Engineer: How can a small binder grip a surface that mixes greasy side chains with charges and backbone groups that water already satisfies? The target is a WYL domain-containing protein from Myroides, possibly just one domain of it.

The target sequence is MTSNEIFELDTTSICELVGKRFMVSYKEERNGKVESVSRDKKLIALDYTDKQQVNHYIFSDGMQHFKVPHAQLVTMTQL

The starting 89-residue minibinder is QLVVTISSEETLKEFYAFLVENPGAFMKAPVESGARIVAEEVNFMSDDEGVFVFTPDSGGRFILIVALKDLPERLRRIVKAKAAAKRSQ

Here is the predicted structure of the unmutated complex.
């Protein structure tokens, strides 16, 4: 599922994704370069803009939480 | 999936206070801005976890998962009572 597909989901469909584990591909800056990284993560929260568009995804690997802006998310594939 | 809506202002204040304290990182900016919580929706995916949806009066939305075991006892009882009442309908 691409970031654009997730962006178009309604609240009910988004709620079904929260709590699930995904292989998450996202852009990350490293050594001054932007690279795509894939990681096994659980989606634990989202926030939305005042235009009701998804703004950030909050993921957990069981030890730490990290926030991925929508612009940096590439794909999420449910495991 | 069971949708349980919490509309009591006293109960919503307790949920907000809990979210501010545990884990406050996701709620820090709304709390610091003085945002009010206008509405909440709780969808239980299992007996152990709920998905909380709330909207600050400044706009936007937050959706997060909360483990029922992490709630204070009073809030846990309220959620379970509402879920049980809905199941009996």
């Amino acid at each position: 599922m691409t970031s654009n597909e997730i962006f178009e989901l309604d609240t009910t469909s988004i709620c079904e994704l929260v709590g699930k584990r995904f292989m998450v591909s996202y852009k990350e800056e490293r050594n001054g370069k932007v690279e795509s990284v894939s990681r096994d993560k659980k989606l634990i929260a989202l926030d939305y803009t005042d235009k009701q568009q998804v703004n950030h995804y909050i993921f957990s690997d069981g030890m730490q939480h990290f926030k991925v802006p929508h612009a940096q998310l590439v794909t999420m594939t449910q495991l | 999936q069971l949708v349980v809506t919490i509309s009591s202002e006293e109960t919503l204040k307790e949920f907000y206070a809990f979210l501010v304290e545990n884990p406050g990182a996701f709620m820090k900016a709304p709390v610091e801005s003085g945002a009010r919580i206008v509405a909440e929706e709780v969808n239980f995916m299992s007996d152990d976890e709920g998905v909380f949806v709330f909207t600050p009066d400044s706009g936007g939305r937050f959706i997060l998962i909360v483990a029922l075991k992490d709630l204070p006892e009073r809030l846990r009882r309220i959620v379970k009572a509402k879920a049980a009442a809905k199941r009996s309908q």

Analyst: It needs to cover the nonpolar patches while giving buried polar groups new partners. All structures and binding effects here are predicted, not measured.

Engineer: Were the binder to carry Q1L+F62Y, how would it fare against the start?

Analyst: Likely worse, so the start remains the running best. The replacements lie in the binder's first loop and fourth strand, but neither design docks reliably, so contacts cannot explain it.

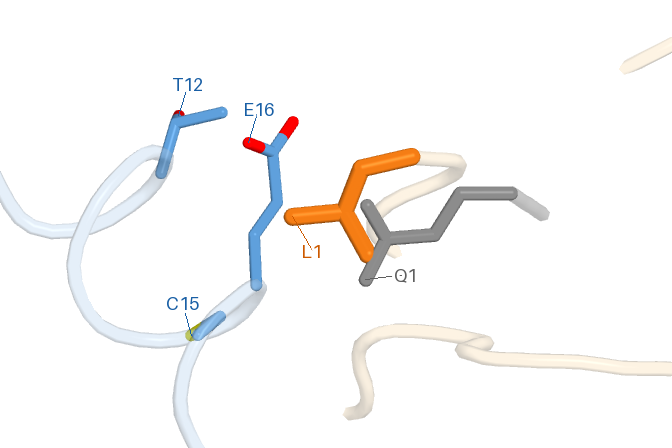
Q1L near target T12, C15 and E16, with the old side chain gray, the new orange and target residues blue. These views use one predicted model apiece and draw its polar contacts as dashes; the discussion ignores those that don't recur across predictions.

Engineer: Is P56F+R61M a help, a hindrance, or neither?

Analyst: A large predicted help, and the new running best. A defined complex appears, with M61 in the fourth strand packing against target Y48 and hydrogen bonding to it backbone to backbone. F56, in the third strand, makes no lasting contact, though either replacement could contribute.

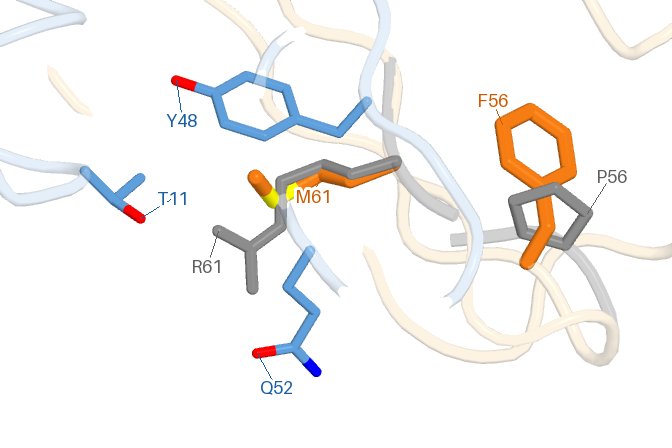
P56F+R61M with target T11, Y48 and Q52.

Engineer: What does M27H+F44V do to the strength of that complex?

Analyst: Weakens it, in the prediction. Binder loop position 27 gains a contact with target K67, while second-strand position 44 has no steady contact either way. The smaller valine may support the binder's fold less well.

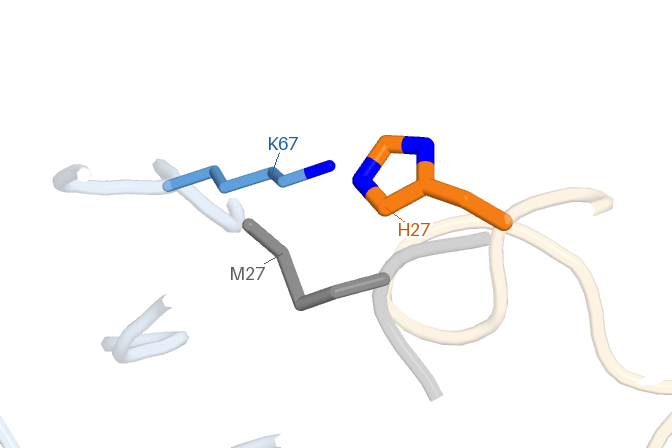
M27H beside target K67, with the earlier binder laid onto the new pose.

Engineer: How would M27H+F62S fare?

Analyst: Likely far worse, with no dependable docking. Binder F62 lies across target A45, L46 and D47, a surface serine probably cannot cover, though its effect isn't isolated.

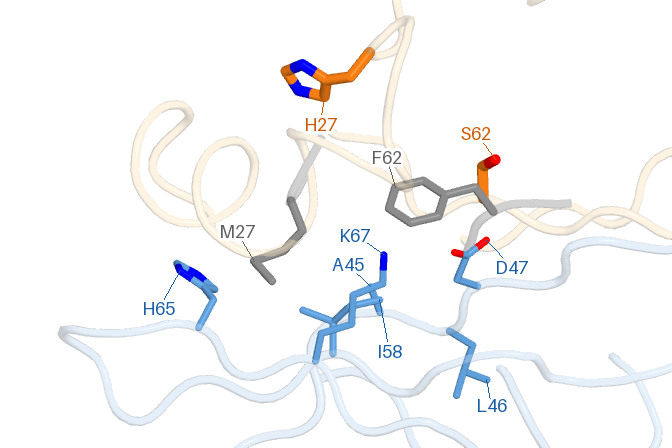
M27H+F62S with target A45, L46, D47, I58, H65 and K67.

Engineer: Your verdict on M27Q+G59K?

Analyst: A major predicted hindrance, leaving the placement uncertain. Binder G59, in the fourth strand, grazes target T49, D50 and Q52. Lysine might crowd that loop or disfavor a backbone shape that glycine allows.

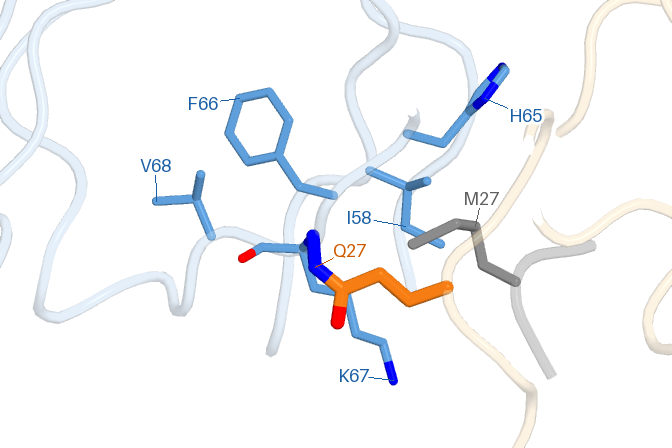
M27Q with target I58, H65, F66, K67 and V68.

Engineer: What does G59Q+M61G do to the complex?

Analyst: Greatly weakens it, as modelled, and no clear arrangement survives. Glycine at binder position 61 offers target Y48 no side chain and may loosen the strand, while glutamine adds bulk at 59.

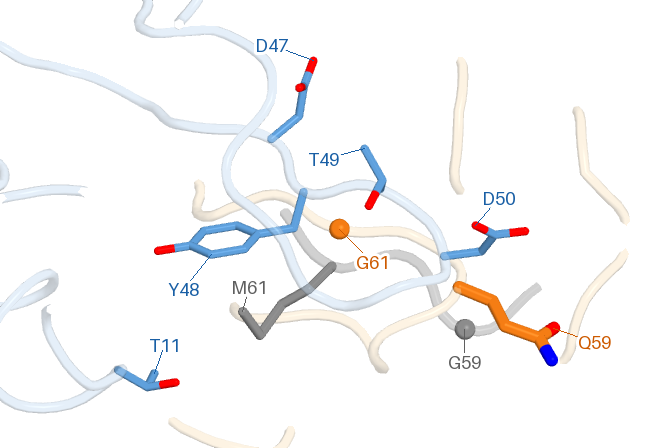
G59Q+M61G laid onto the earlier pose, with target T11, D47, Y48, T49 and D50.

Engineer: How would G59Y+F62Y compare with the running best?

Analyst: Likely much worse, without a settled position. A ring replaces glycine beside the target's loop, and a hydroxyl joins the ring that covered target A45 to D47. Crowding or polar burial could be responsible.

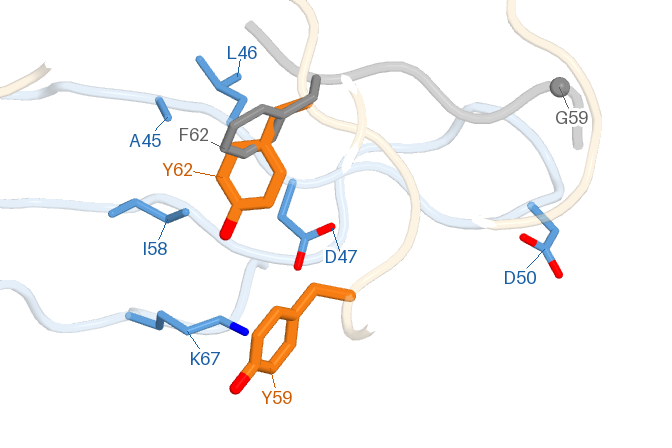
G59Y+F62Y with target A45, L46, D47, D50, I58 and K67.

Engineer: Does Q1L+M61L help or hinder?

Analyst: It is predicted to hinder badly, and the docking becomes unreliable. Binder Q1 only brushes target E16, whereas M61 rests against target Y48. Branched leucine may fit there less well than flexible methionine, but Q1L could share the blame.

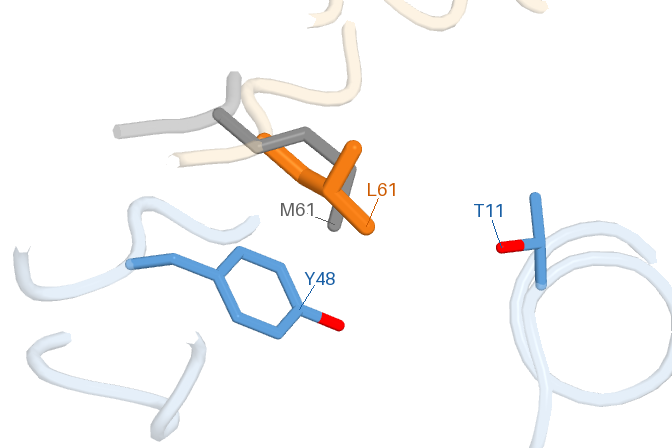
M61L with target T11 and Y48.

Engineer: What does I65V alone do?

Analyst: Weakens predicted binding. This fourth-strand residue keeps its backbone hydrogen bond and packing with target I44, but loses target V18. Valine, one carbon smaller, apparently falls short.

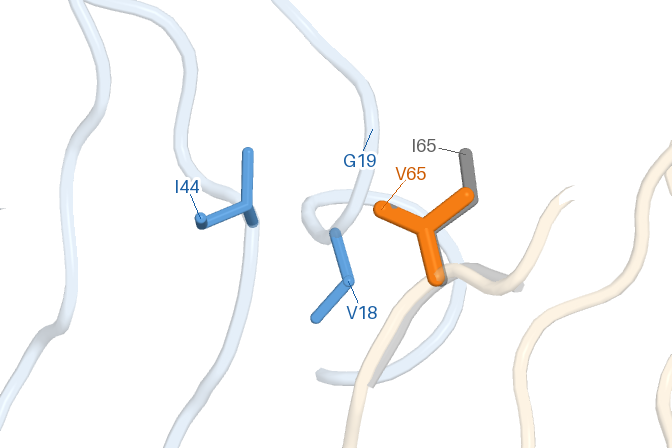
I65V with target V18, G19 and I44.

Engineer: Were the binder to carry P23Y+P30K, how would it fare?

Analyst: Likely far better, and it becomes the running best. Neither proline held a steady contact. Now Y23 in the first helix meets target H65, and K30 in the second forms a salt bridge with target D47 and a hydrogen bond to the backbone of target Y48. Binder F26 also gains target K67, and binder I65 gains target G19. Removing prolines may additionally steady the helices, and the credit cannot be divided.

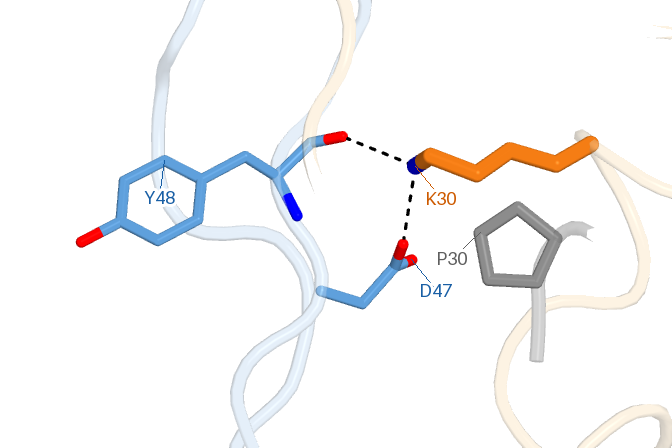
P30K with target D47 and Y48.

Engineer: Is Y23L+G59N a help or a hindrance?

Analyst: A severe predicted hindrance, with no trustworthy placement. The binder gives up the ring that met target H65 and again loses glycine 59, and either could matter.

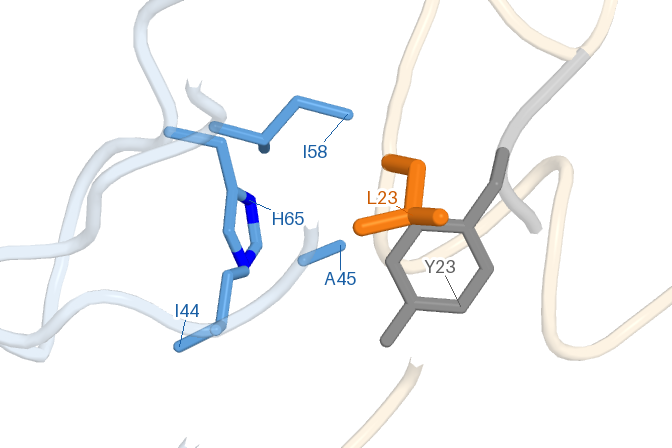
Y23L with target I44, A45, I58 and H65.

Engineer: What does V51L+I65V do to binding?

Analyst: It is expected to weaken it. Binder position 51, in the third strand, still touches target C15 and V18, while position 65 loses target G19. That fits the earlier cost of I65V, leaving leucine's effect unclear.

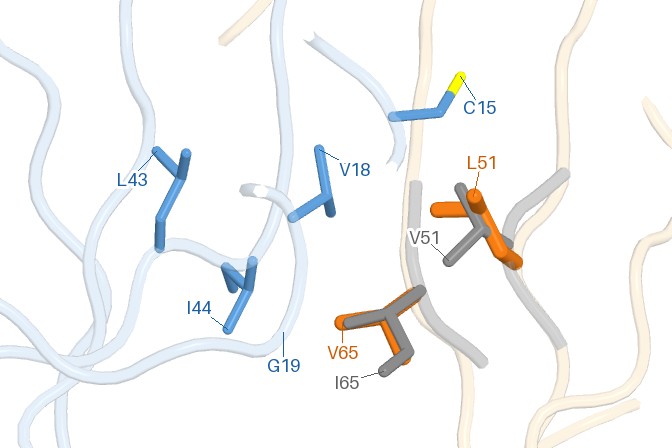
V51L+I65V with target C15, V18, G19, L43 and I44.

Engineer: How would N43D+V51A fare?

Analyst: Likely far worse, with the docking unresolved. Alanine would cover less of target C15 and V18, and second-strand position 43, which skimmed target C15, brings a charge near that nonpolar patch. Both are plausible costs.

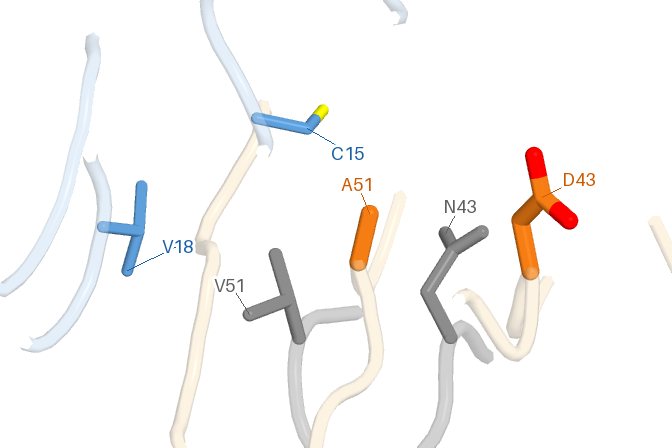
N43D+V51A with target C15 and V18.

Engineer: Your verdict on K30A+L64V?

Analyst: A predicted hindrance. Alanine loses the salt bridge to target D47 and the hydrogen bond to target Y48. Fourth-strand position 64 still meets target A45, but binder F62 loses target L46. The missing lysine is a reasonable suspect, though it isn't isolated.

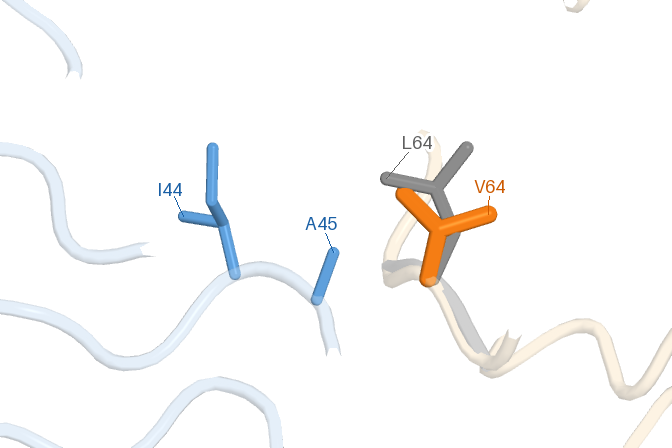
L64V with target I44 and A45.

Engineer: What does L64W do to the complex?

Analyst: Weakens it sharply in the prediction, leaving no reliable binding geometry. Leucine sits against target A45, where tryptophan is probably too bulky to let the strands meet.

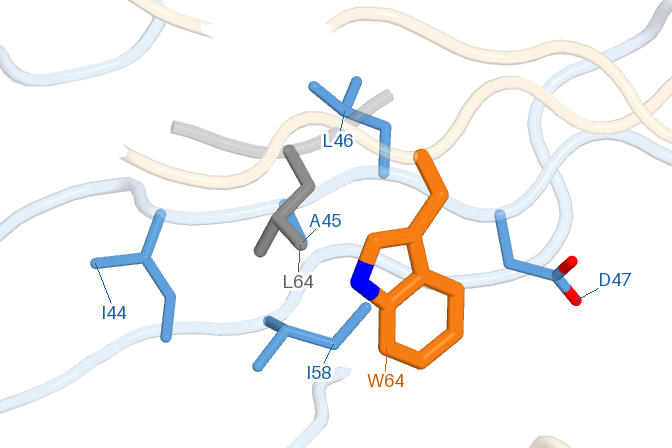
L64W laid onto the earlier pose, with target I44, A45, L46, D47 and I58.

Engineer: How would F26D+I65V compare?

Analyst: Likely worse. F26, in the binder's first helix, covers target I58, H65, F66 and K67. Aspartate trades that for a salt bridge with target K67 and packing and a hydrogen bond with target H56, while sitting near the like charge of target D47. Binder position 65 keeps its partners here, so that trade looks costly, although I65V also hurt alone.

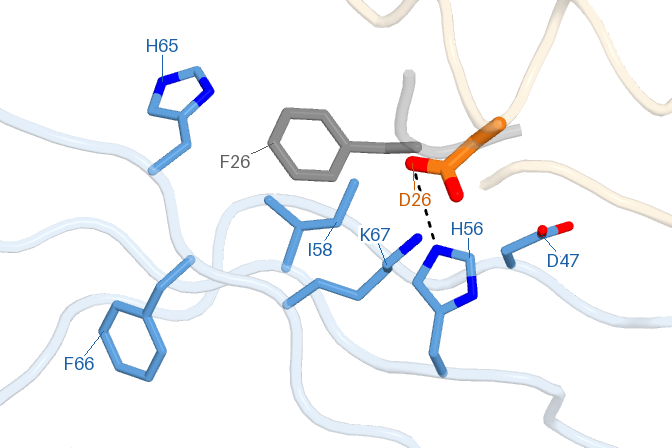
F26D with target D47, H56, I58, H65, F66 and K67.

Engineer: Is I65H a help, a hindrance, or neither?

Analyst: A predicted help, and the new running best. Binder H65 keeps the backbone bond to target I44 and the packing against target G19 and I44, but loses target V18. The contacts don't explain the gain.

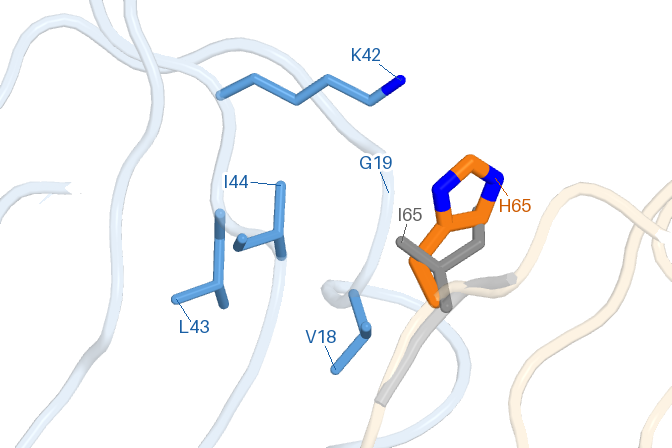
I65H with target V18, G19, K42, L43 and I44.

Engineer: What does V53S do to binding strength?

Analyst: Greatly weakens it, as computed. This third-strand valine presses against target T11, whereas serine only grazes target T11 and C15. Lost nonpolar packing, and perhaps a less stable strand, could account for it.

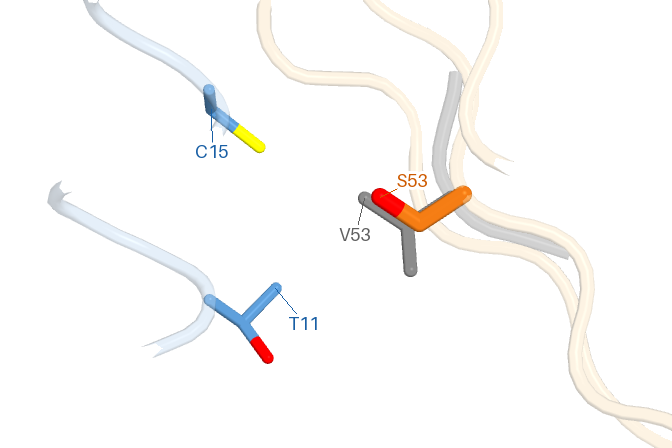
V53S with target T11 and C15.

Engineer: Were the binder to carry M27P+M61R, how would it fare?

Analyst: Likely worse. Binder position 27 brushes target D47 either way. Arginine keeps the backbone bond and packing with target Y48 and adds hydrogen bonds to target T11 and Q52. Those may not repay the cost of stripping water from its charge, or proline may strain the loop.

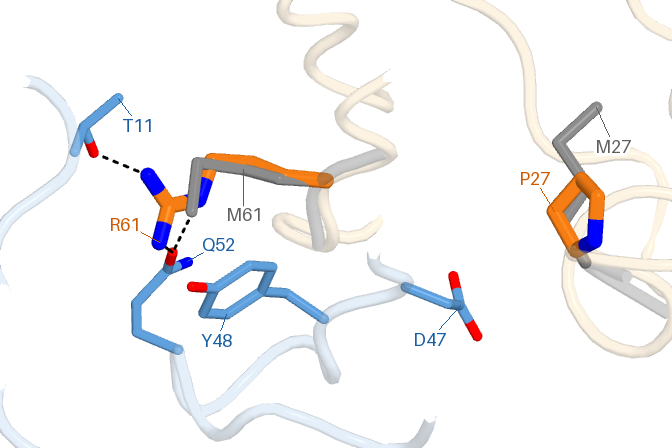
M27P+M61R with target T11, D47, Y48 and Q52.

Engineer: Which design is best overall?

Analyst: The one carrying P23Y+P30K+P56F+R61M+I65H, which has a confidently modelled interface and is predicted to bind far better than the start.

Its sequence is QLVVTISSEETLKEFYAFLVENYGAFMKAKVESGARIVAEEVNFMSDDEGVFVFTFDSGGMFILHVALKDLPERLRRIVKAKAAAKRSQ

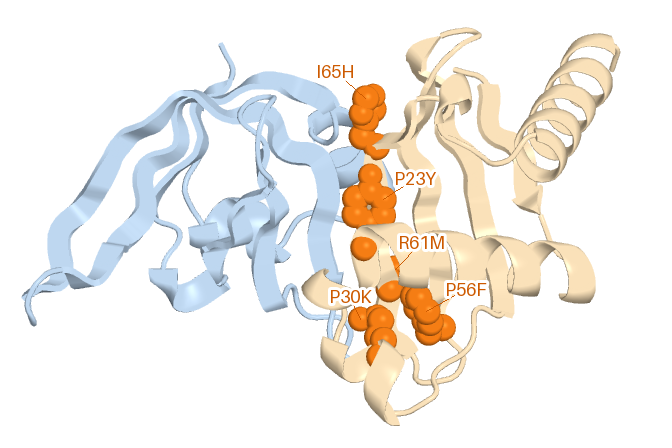
The final complex, with the target pale blue, the binder pale orange and side chains that differ from the start as orange spheres.

Engineer: What does this target want from a binder?

Analyst: The predictions favor strand pairing, with binder positions 61, 63 and 65 making backbone hydrogen bonds to target Y48, L46 and I44 respectively. Along that strand they favor methionine at 61 and phenylalanine at 62, both judged from paired replacements, a moderately sized leucine at 64, and histidine over isoleucine over valine at 65.

On one flank, they favor nonpolar side chains such as binder V51 and V53 against the target helix residues T11 and C15 and nearby V18. On the other, they favor aromatic rings at binder 23 and 26 around target H65, with lysine at 30 pairing with target D47, again on paired evidence.

They disfavor tryptophan at binder 64 and serine at 53. Variants that replace G59, or put aspartate at 26 or 43, also fare worse, though each carries a second replacement. Added hydrogen bonds alone do not ensure better predicted binding.